Target, a GntR family transcriptional regulator: MNVALLSIQIDRGSGIPVYLQVEERIRMLVRQGALVPGAALPTVRELAVELGVNANTVSRVYRQLQSDGVLVLERGVGTFVALEGAGIGGAMPKRDFNLLSKKAKEFIHLAKEAGMGSTETSQFIETLWKEVDDVKR

Starting nanobody: QVQLQESGGGLVQPGGSLRLSCAASGSDFSSYNFGWYRQVPGKERELVATITTSGGTRFADSARGRFTISRGNAKNTVYLQMNNLKPEDTAVYYCWSRGRLRIGINTWGQGTQVTVSS

The two are predicted to dock like this:
């Protein structure tokens, strides 16, 4: 049984772009400590083959994760989990407010376009909170 | 599944040297990345050094220039040479391994104590 394939699974029927699914799964593995600091990741080509996705998709994911400080590319050596240890490693990482803020701002923009005020928007989020399942490990 | 057995820890004076060994068994050694991590009680386990299947290495800033990591394919063993040891290097040192493509599947040794004390 190839356990690595079970660690990253792509749901093509979900409506979520494949690159976002791969990106979030790698973040989760780093956050959970399964991808430890300094660990090498597969090459873009290797991971693309393992996941059955286009290499450009994996390349996009690796570039975004480098931009976010999660991964580091060492030219001629490979791609690695970043060594800066605050919140990355074997312990549960701290929450990543940069991504959360970006998504929240996108949502707030849509709410304002719909004519919703701050109070109404907050109540809408509270209503939806009950419909979203708790995060599972 | 690979199994890891560390050795070479002990008590050493500041400025001294130790060589840690990690014997790997139970799998194809050449297919695995390896590394050394260390942990001080009450703190998170932290990177010391890693070495890939192709021999590429990475080091934490605290280890760069003082420590080297190597792999002996004939002996299925990974080595950490630690020179110019400081009291801050006192920790339990763990050998780590992961199959090159087996993302998220880590193997850890039991750990070996290194104590640097004057």
């Amino acid at each position: 049984m190839n356990v690595a394939l079970l660690s990253i699974q792509i749901d093509r029927g979900s409506g979520i772009p494949v690159y976002l699914q791969v990106e979030e799964r790698i973040r989760m593995l780093v956050r959970q400590g399964a991808l430890v600091p300094g660990a090498a990741l597969p090459t873009v080509r290797e991971l693309a083959v393992e996941l059955g996705v286009n290499a450009n998709t994996v390349s996009r994911v690796y570039r975004q994760l480098q931009s976010d400080g999660v991964l580091v590319l060492e030219r001629g050596v490979g791609t690695f989990v970043a060594l800066e240890g605050a919140g990355i490693g074997g312990a549960m990482p701290k929450r990543d407010f940069n991504l959360l803020s970006k998504k929240a701002k996108e949502f707030i923009h849509l709410a304002k376009e719909a004519g919703m005020g701050s109070t109404e928007t907050s109540q809408f989020i509270e209503t939806l909170w009950k419909e979203v399942d708790d995060v599972k490990r | 599944q690979v199994q890891l057995q560390e050795s070479g820890g002990g008590l050493v004076q500041p400025g001294g040297s130790l060589r840690l060994s990690c014997a790997a068994s139970g799998s194809d050694f050449s297919s695995y990345n390896f590394g050394w991590y260390r942990q001080v009680p009450g703190k998170e386990r932290e990177l010391v050094a890693t070495i890939t299947t192709s021999g590429g290495t990475r080091f934490a800033d605290s280890a760069r220039g003082r420590f080297t990591i190597s792999r002996g394919n004939a002996k299925n063993t990974v080595y950490l040479q630690m020179n110019n040891l400081k009291p801050e290097d006192t920790a339990v040192y763990y050998c780590w391994s992961r199959g090159r493509l087996r993302i998220g599947i880590n193997t850890w040794g039991q750990g070996t104590q290194v104590t640097v004390s004057s």

The target site comprised helical residues such as Leu5, Leu6 and Leu29, a loop-rich stretch from Ala34 to Pro42, and strand residues including Glu74 and Phe80. Numbering is sequential along each chain, with no antibody scheme. All structures and binding effects were predicted by computation, not measured.

## Trial 1: CDR2 and CDR3

The starting nanobody, which had no reliable pose and thus no assignable contacts, received R58L in CDR2 and R98Q and G104V in CDR3. Computed binding went up sharply, making this the working design. Leu58 packed on target Glu74 and Phe80, and Val104 on target Leu5 and Leu6. Gln98 met target Ala39 and hydrogen-bonded to the Ala40 backbone. Uncharged side chains probably suited these largely nonpolar surfaces, though no mutation could be credited alone.

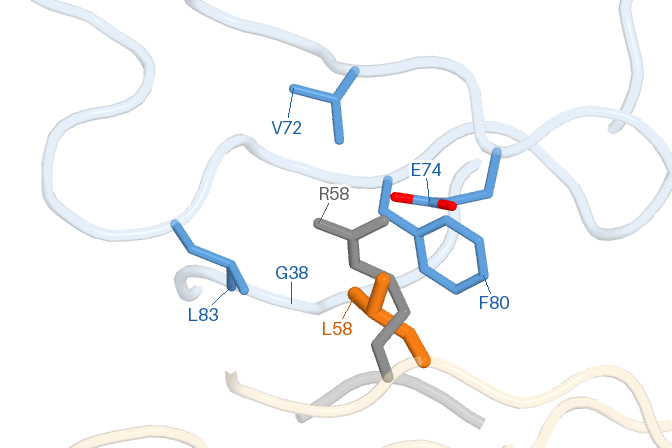
R58L near target Glu74 and Phe80, with the old side chain gray, the new one orange and target residues blue. Dashes in these pictures mark polar contacts in a single prediction; the text follows the consensus of the predictions, so the two can differ.

## Trial 2: Position 104

V104L lengthened the side chain resting on target Leu5 and Leu6. Predicted binding held level, so valine stayed. Leucine contacted target Ala34 instead, apparently an even trade.

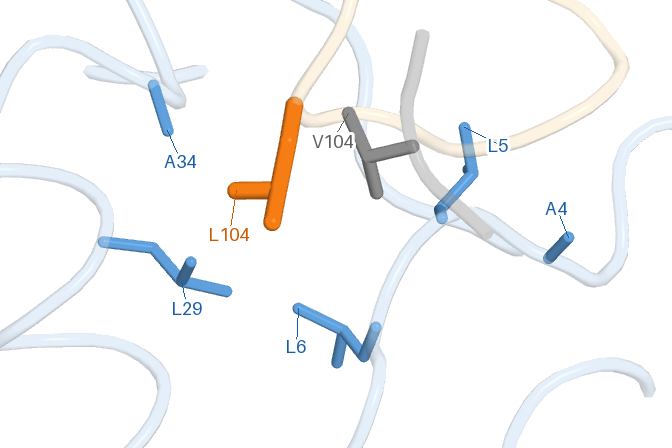
V104L with target Leu5, Leu6 and Ala34.

## Trial 3: Position 56

G56L replaced a CDR2 glycine that grazed target Val77. The modelled interaction got much weaker, and glycine was retained. Leu56 packed on Val77 and binder Asn106 gained a hydrogen bond to the target Gly33 backbone, but binder Leu47 and Thr50 both lost hold of target Gly38. The loop may have needed glycine's small size or backbone freedom.

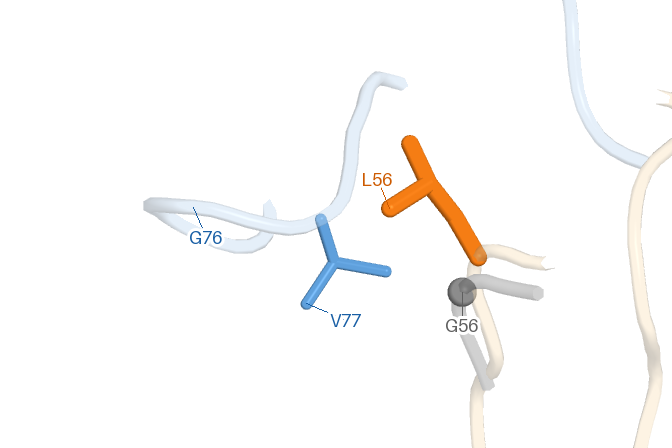
G56L beside target Gly76 and Val77.

## Trial 4: Position 101

L101N put an amide where leucine had packed on target Leu6, Pro42 and Leu47. It was predicted to weaken binding and was dropped. Asn101 only brushed target Glu46 and Glu50, and binder Arg102 lost its salt bridge to Glu50. A polar group was probably a poor match for the hydrophobic patch.

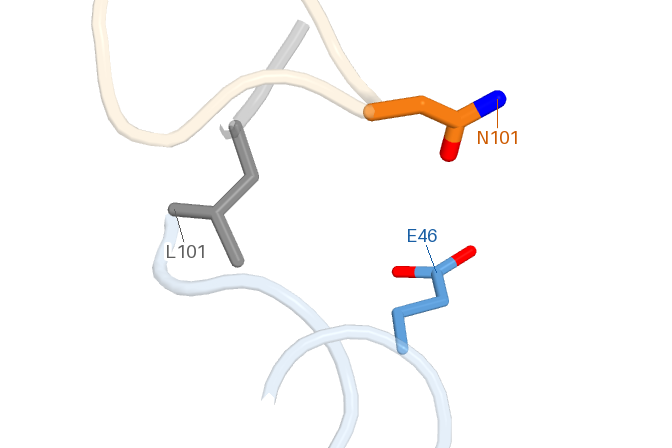
L101N near target Glu46, with the old binder laid onto the new pose.

## Trial 5: Position 58

L58H swapped the leucine against target Glu74 and Phe80 for histidine. Computed binding went down, so leucine remained. His58 kept both contacts and hydrogen-bonded to Glu74, which also gained a salt bridge from binder Arg64. Such exposed polar pairs may not have repaid the cost of shedding water.

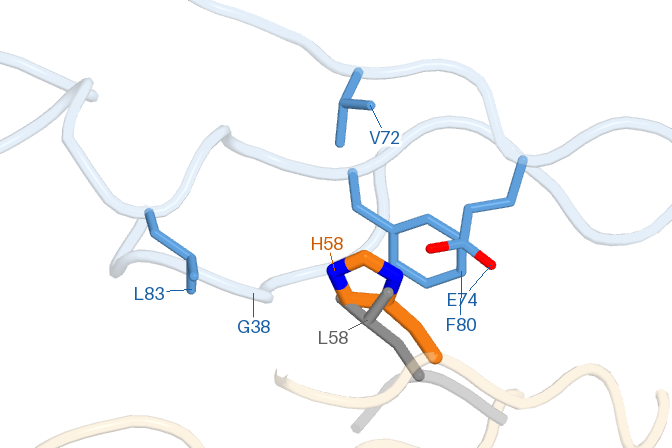
L58H with target Glu74 and Phe80.

## Trial 6: Position 59

F59W enlarged a ring at the edge of contact with target Leu83. The modelled interaction was essentially unchanged, and the mutation was not kept. Tryptophan was just as peripheral, so its extra surface probably went unused.

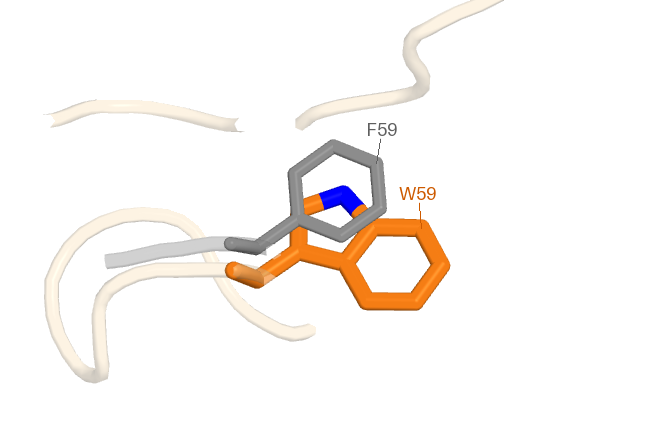
F59W, with no target residue close enough to draw.

## Trial 7: Positions 58, 59 and 106

L58Y, F59G and N106F came together. Leu58 had contacted target Glu74 and Phe80, Phe59 had skimmed Leu83, and Asn106 had hydrogen-bonded to the Ala34 backbone. The set was predicted to destabilize the complex severely and was discarded.

In a shifted pose, Tyr58 also reached target Gly38 and Leu83, Gly59 made no lasting contact, and Phe106 lay on target Leu35, Val36 and Ala39. The Ala34 bond disappeared, as did binder Trp96's packing on Val36. The new rings may have displaced better interactions, but the cause was not isolated.

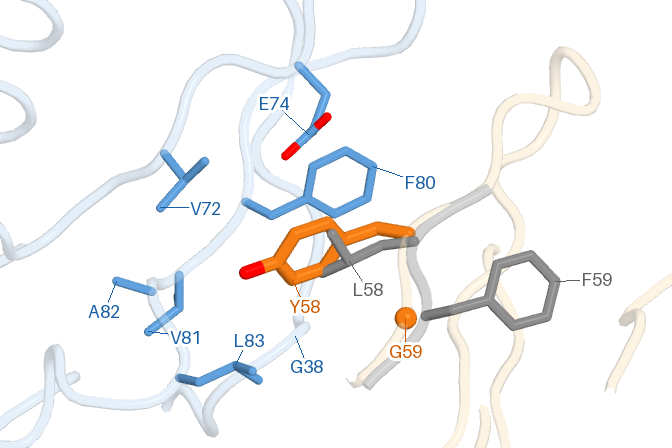
L58Y and F59G near target Glu74, Phe80 and Leu83, with the old binder laid onto the new pose.

## Trial 8: Positions 57, 58 and 104

T57A, L58P and V104F altered residues that had respectively grazed target Val77, packed on Glu74 and Phe80, and rested on Leu5 and Leu6. Computed binding hardly moved, and none was adopted.

The pose shifted, with Ala57 out of contact, Pro58 adding target Val77, and Phe104 meeting target Leu6, Ile8, Leu29 and Leu35. Binder Phe59 gained packing, while binder Leu47 and Thr50 lost target Gly38. Gains and losses seemingly cancelled.

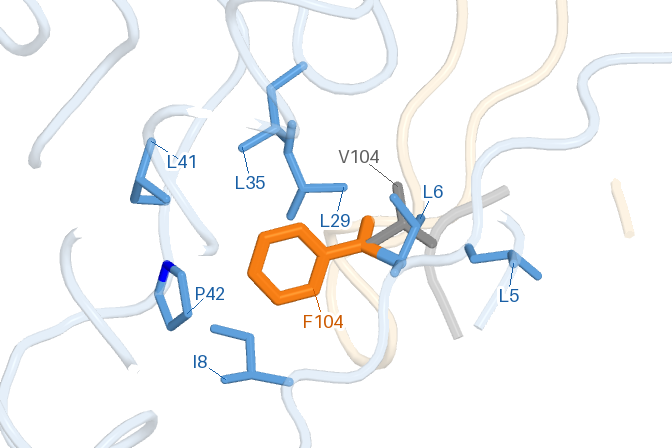
V104F among target Leu6, Ile8, Leu29 and Leu35.

## Trial 9: Position 101

L101I rearranged the side chain lying on target Leu6, Pro42 and Leu47. Predicted binding stayed about the same, so leucine was kept. Ile101 only lightly touched target Leu6, Pro42 and Glu50, suggesting that nonpolar character mattered more than a snug fit.

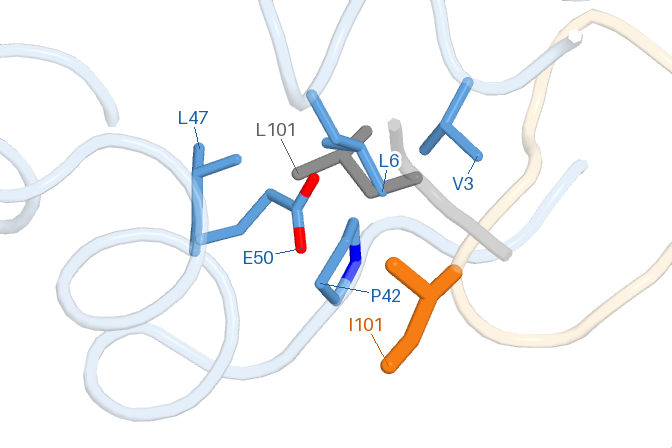
L101I near target Leu6, Pro42 and Glu50.

## Trial 10: Position 58

L58I moved the branch point of the residue facing target Glu74 and Phe80. With no real change in the modelled interaction, the working design stood. Isoleucine preserved both contacts and added target Gly38, so either aliphatic shape seemed to fit.

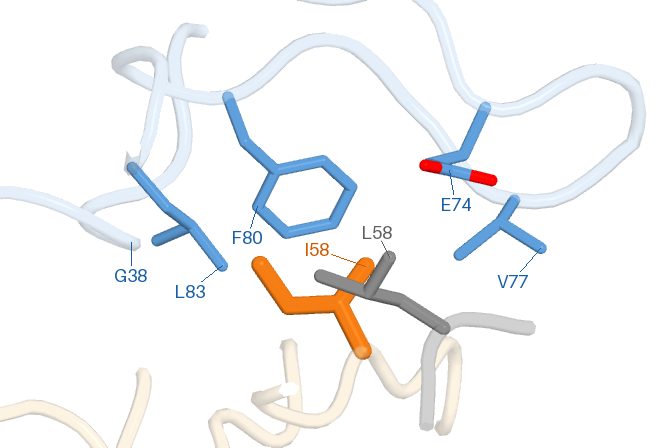
L58I with target Gly38, Glu74 and Phe80.

## Trial 11: Positions 58, 98 and 104

L58R, Q98E and V104G replaced the residues contacting, in turn, target Glu74 and Phe80, Ala39 and Ala40, and Leu5 and Leu6. Computed binding fell steeply, and the variant was set aside. No dependable pose emerged. Restoring two starting residues and putting a charge at 98 probably undid the first trial's gains.

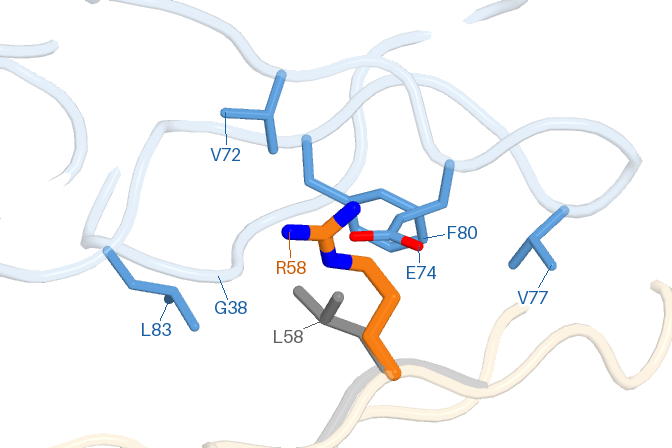
L58R near target Glu74 and Phe80, with the variant laid onto the earlier design's pose.

## Trial 12: Positions 58, 100 and 104

L58V, R100A and V104W were combined. Leu58 had sat on target Glu74 and Phe80 and Val104 on Leu5 and Leu6, while Arg100 had no steady partner. The modelled interaction got weaker, so none was carried forward.

The nanobody repositioned, with Val58 keeping only target Phe80, Ala100 brushing Pro42, and Trp104 lying on Ala4, Ser7 and Ile8. Valine may have been too short or tryptophan too large, but their effects could not be separated.

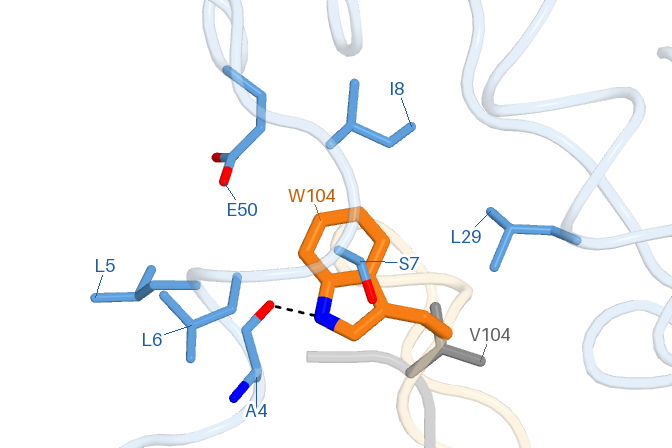
V104W near target Ala4, Ser7 and Ile8.

## Trial 13: Position 106

N106Q added a methylene to the amide bonded to the target Ala34 backbone. This was predicted to strengthen binding and entered the working design. Gln106 kept the bond, binder Ile103 gained packing on target Leu35 and Pro42, and binder Val104 reached target Leu29. The longer reach probably let CDR3 settle onto the hydrophobic surface, outweighing the loss of the salt bridge from binder Arg102 to target Glu50.

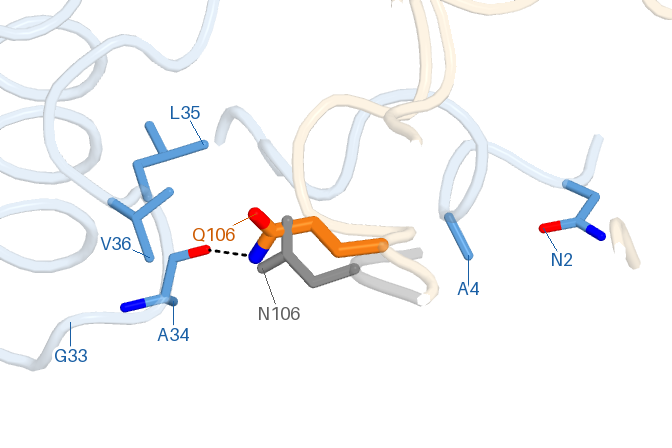
N106Q beside target Gly33, Ala34 and Leu35.

## Trial 14: Position 98

Q98N shortened the amide that packed on target Ala39 and Ala40 and hydrogen-bonded to the Ala40 backbone. Computed binding went down, and glutamine stayed. Asn98 scarcely touched either alanine and lost the bond, although binder Asn33 picked up Ala40. Asparagine was apparently too short.

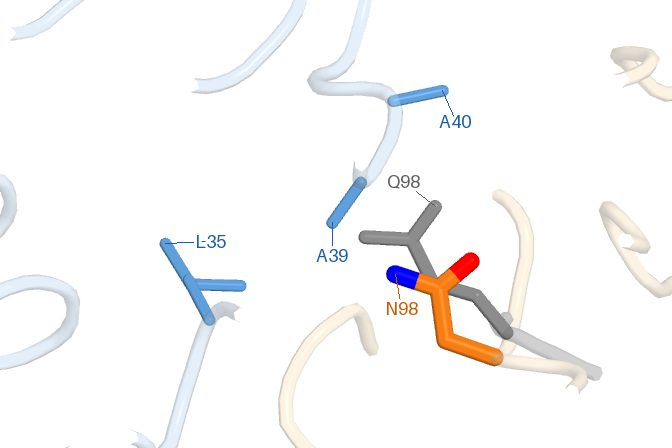
Q98N with target Ala39 and Ala40.

## Trial 15: Position 99

G99D replaced a CDR3 glycine with no stable target contact. The mutation was predicted to stabilize the complex and joined the working design. Asp99 had no steady partner either, so contacts did not explain the gain. It may have restrained the loop or offset nearby arginines.

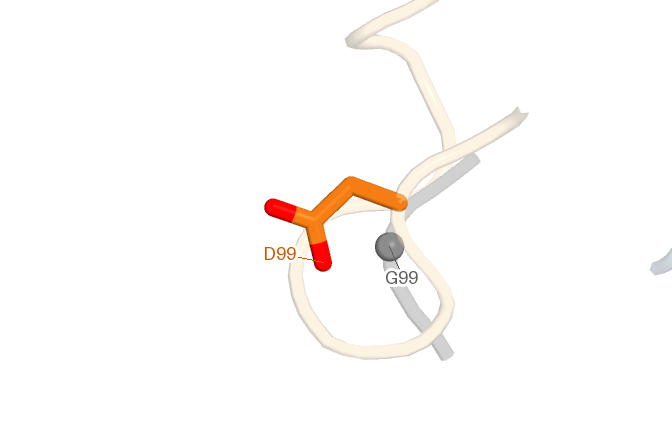
G99D, with no target residue near enough to show.

## Trial 16: Position 101

L101F changed a leucine that by now only skimmed target Ala4 and Leu5. Predicted binding was about level, leaving the working design as it was. Phenylalanine made the same faint contacts, consistent with a position tolerant of different hydrophobic shapes.

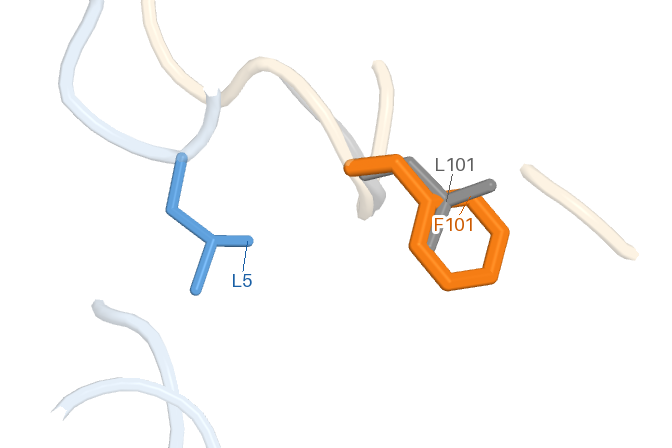
L101F near target Leu5.

## Trial 17: Positions 59, 98 and 103

F59G, Q98R and I103T were made together. Phe59 had grazed target Leu83, and Gln98 had bonded to the Ala40 backbone. Ile103 had packed on target Leu6, Leu35, Leu41 and Pro42, with a main-chain hydrogen bond to Leu5. The modelled interaction became far weaker, and the set was rejected. No reliable pose remained. Making the well-packed isoleucine polar and restoring Arg98 were plausible causes, though neither was tested alone.

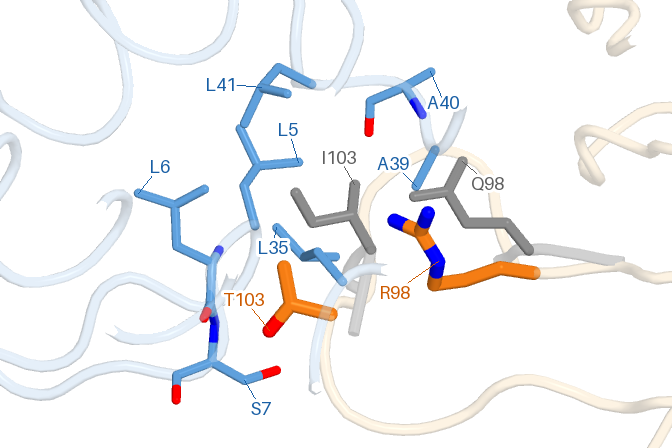
I103T and Q98R near target Leu6, Leu35, Ala40 and Leu41, with the variant laid onto the earlier design's pose.

## The final design

The best design carried R58L, R98Q, G99D, G104V and N106Q, with a confidently modelled interface and far stronger predicted binding than the start.

Final sequence: QVQLQESGGGLVQPGGSLRLSCAASGSDFSSYNFGWYRQVPGKERELVATITTSGGTLFADSARGRFTISRGNAKNTVYLQMNNLKPEDTAVYYCWSQDRLRIVIQTWGQGTQVTVSS

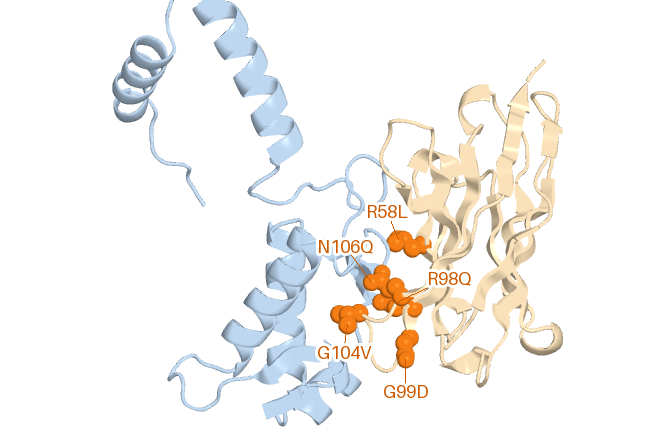
The final complex, with the target pale blue, the binder pale orange and side chains differing from the start as orange spheres.

The predictions favored hydrophobic packing combined with hydrogen bonds to the target's backbone. In CDR3, that meant Ile103 among target Leu6, Leu35, Leu41 and Pro42, valine or leucine at 104, and a nonpolar residue at 101. Glutamine outperformed asparagine at both 98 and 106, reaching the target backbone at Ala40 and Ala34 respectively. Aspartate was favored over glycine at 99, and binder Arg100 ended up paired with target Glu46.

In CDR2, the predictions favored leucine or isoleucine at 58 against target Phe80, and glycine at 56. Binder Tyr37, Leu47, Thr50 and Trp96 held the target loop from Val36 to Ala39. The changes to avoid were leucine at 56, histidine at 58 and asparagine at 101. Charge at 98, threonine at 103 and glycine at 59 also looked unfavorable, though they were seen only alongside other differences.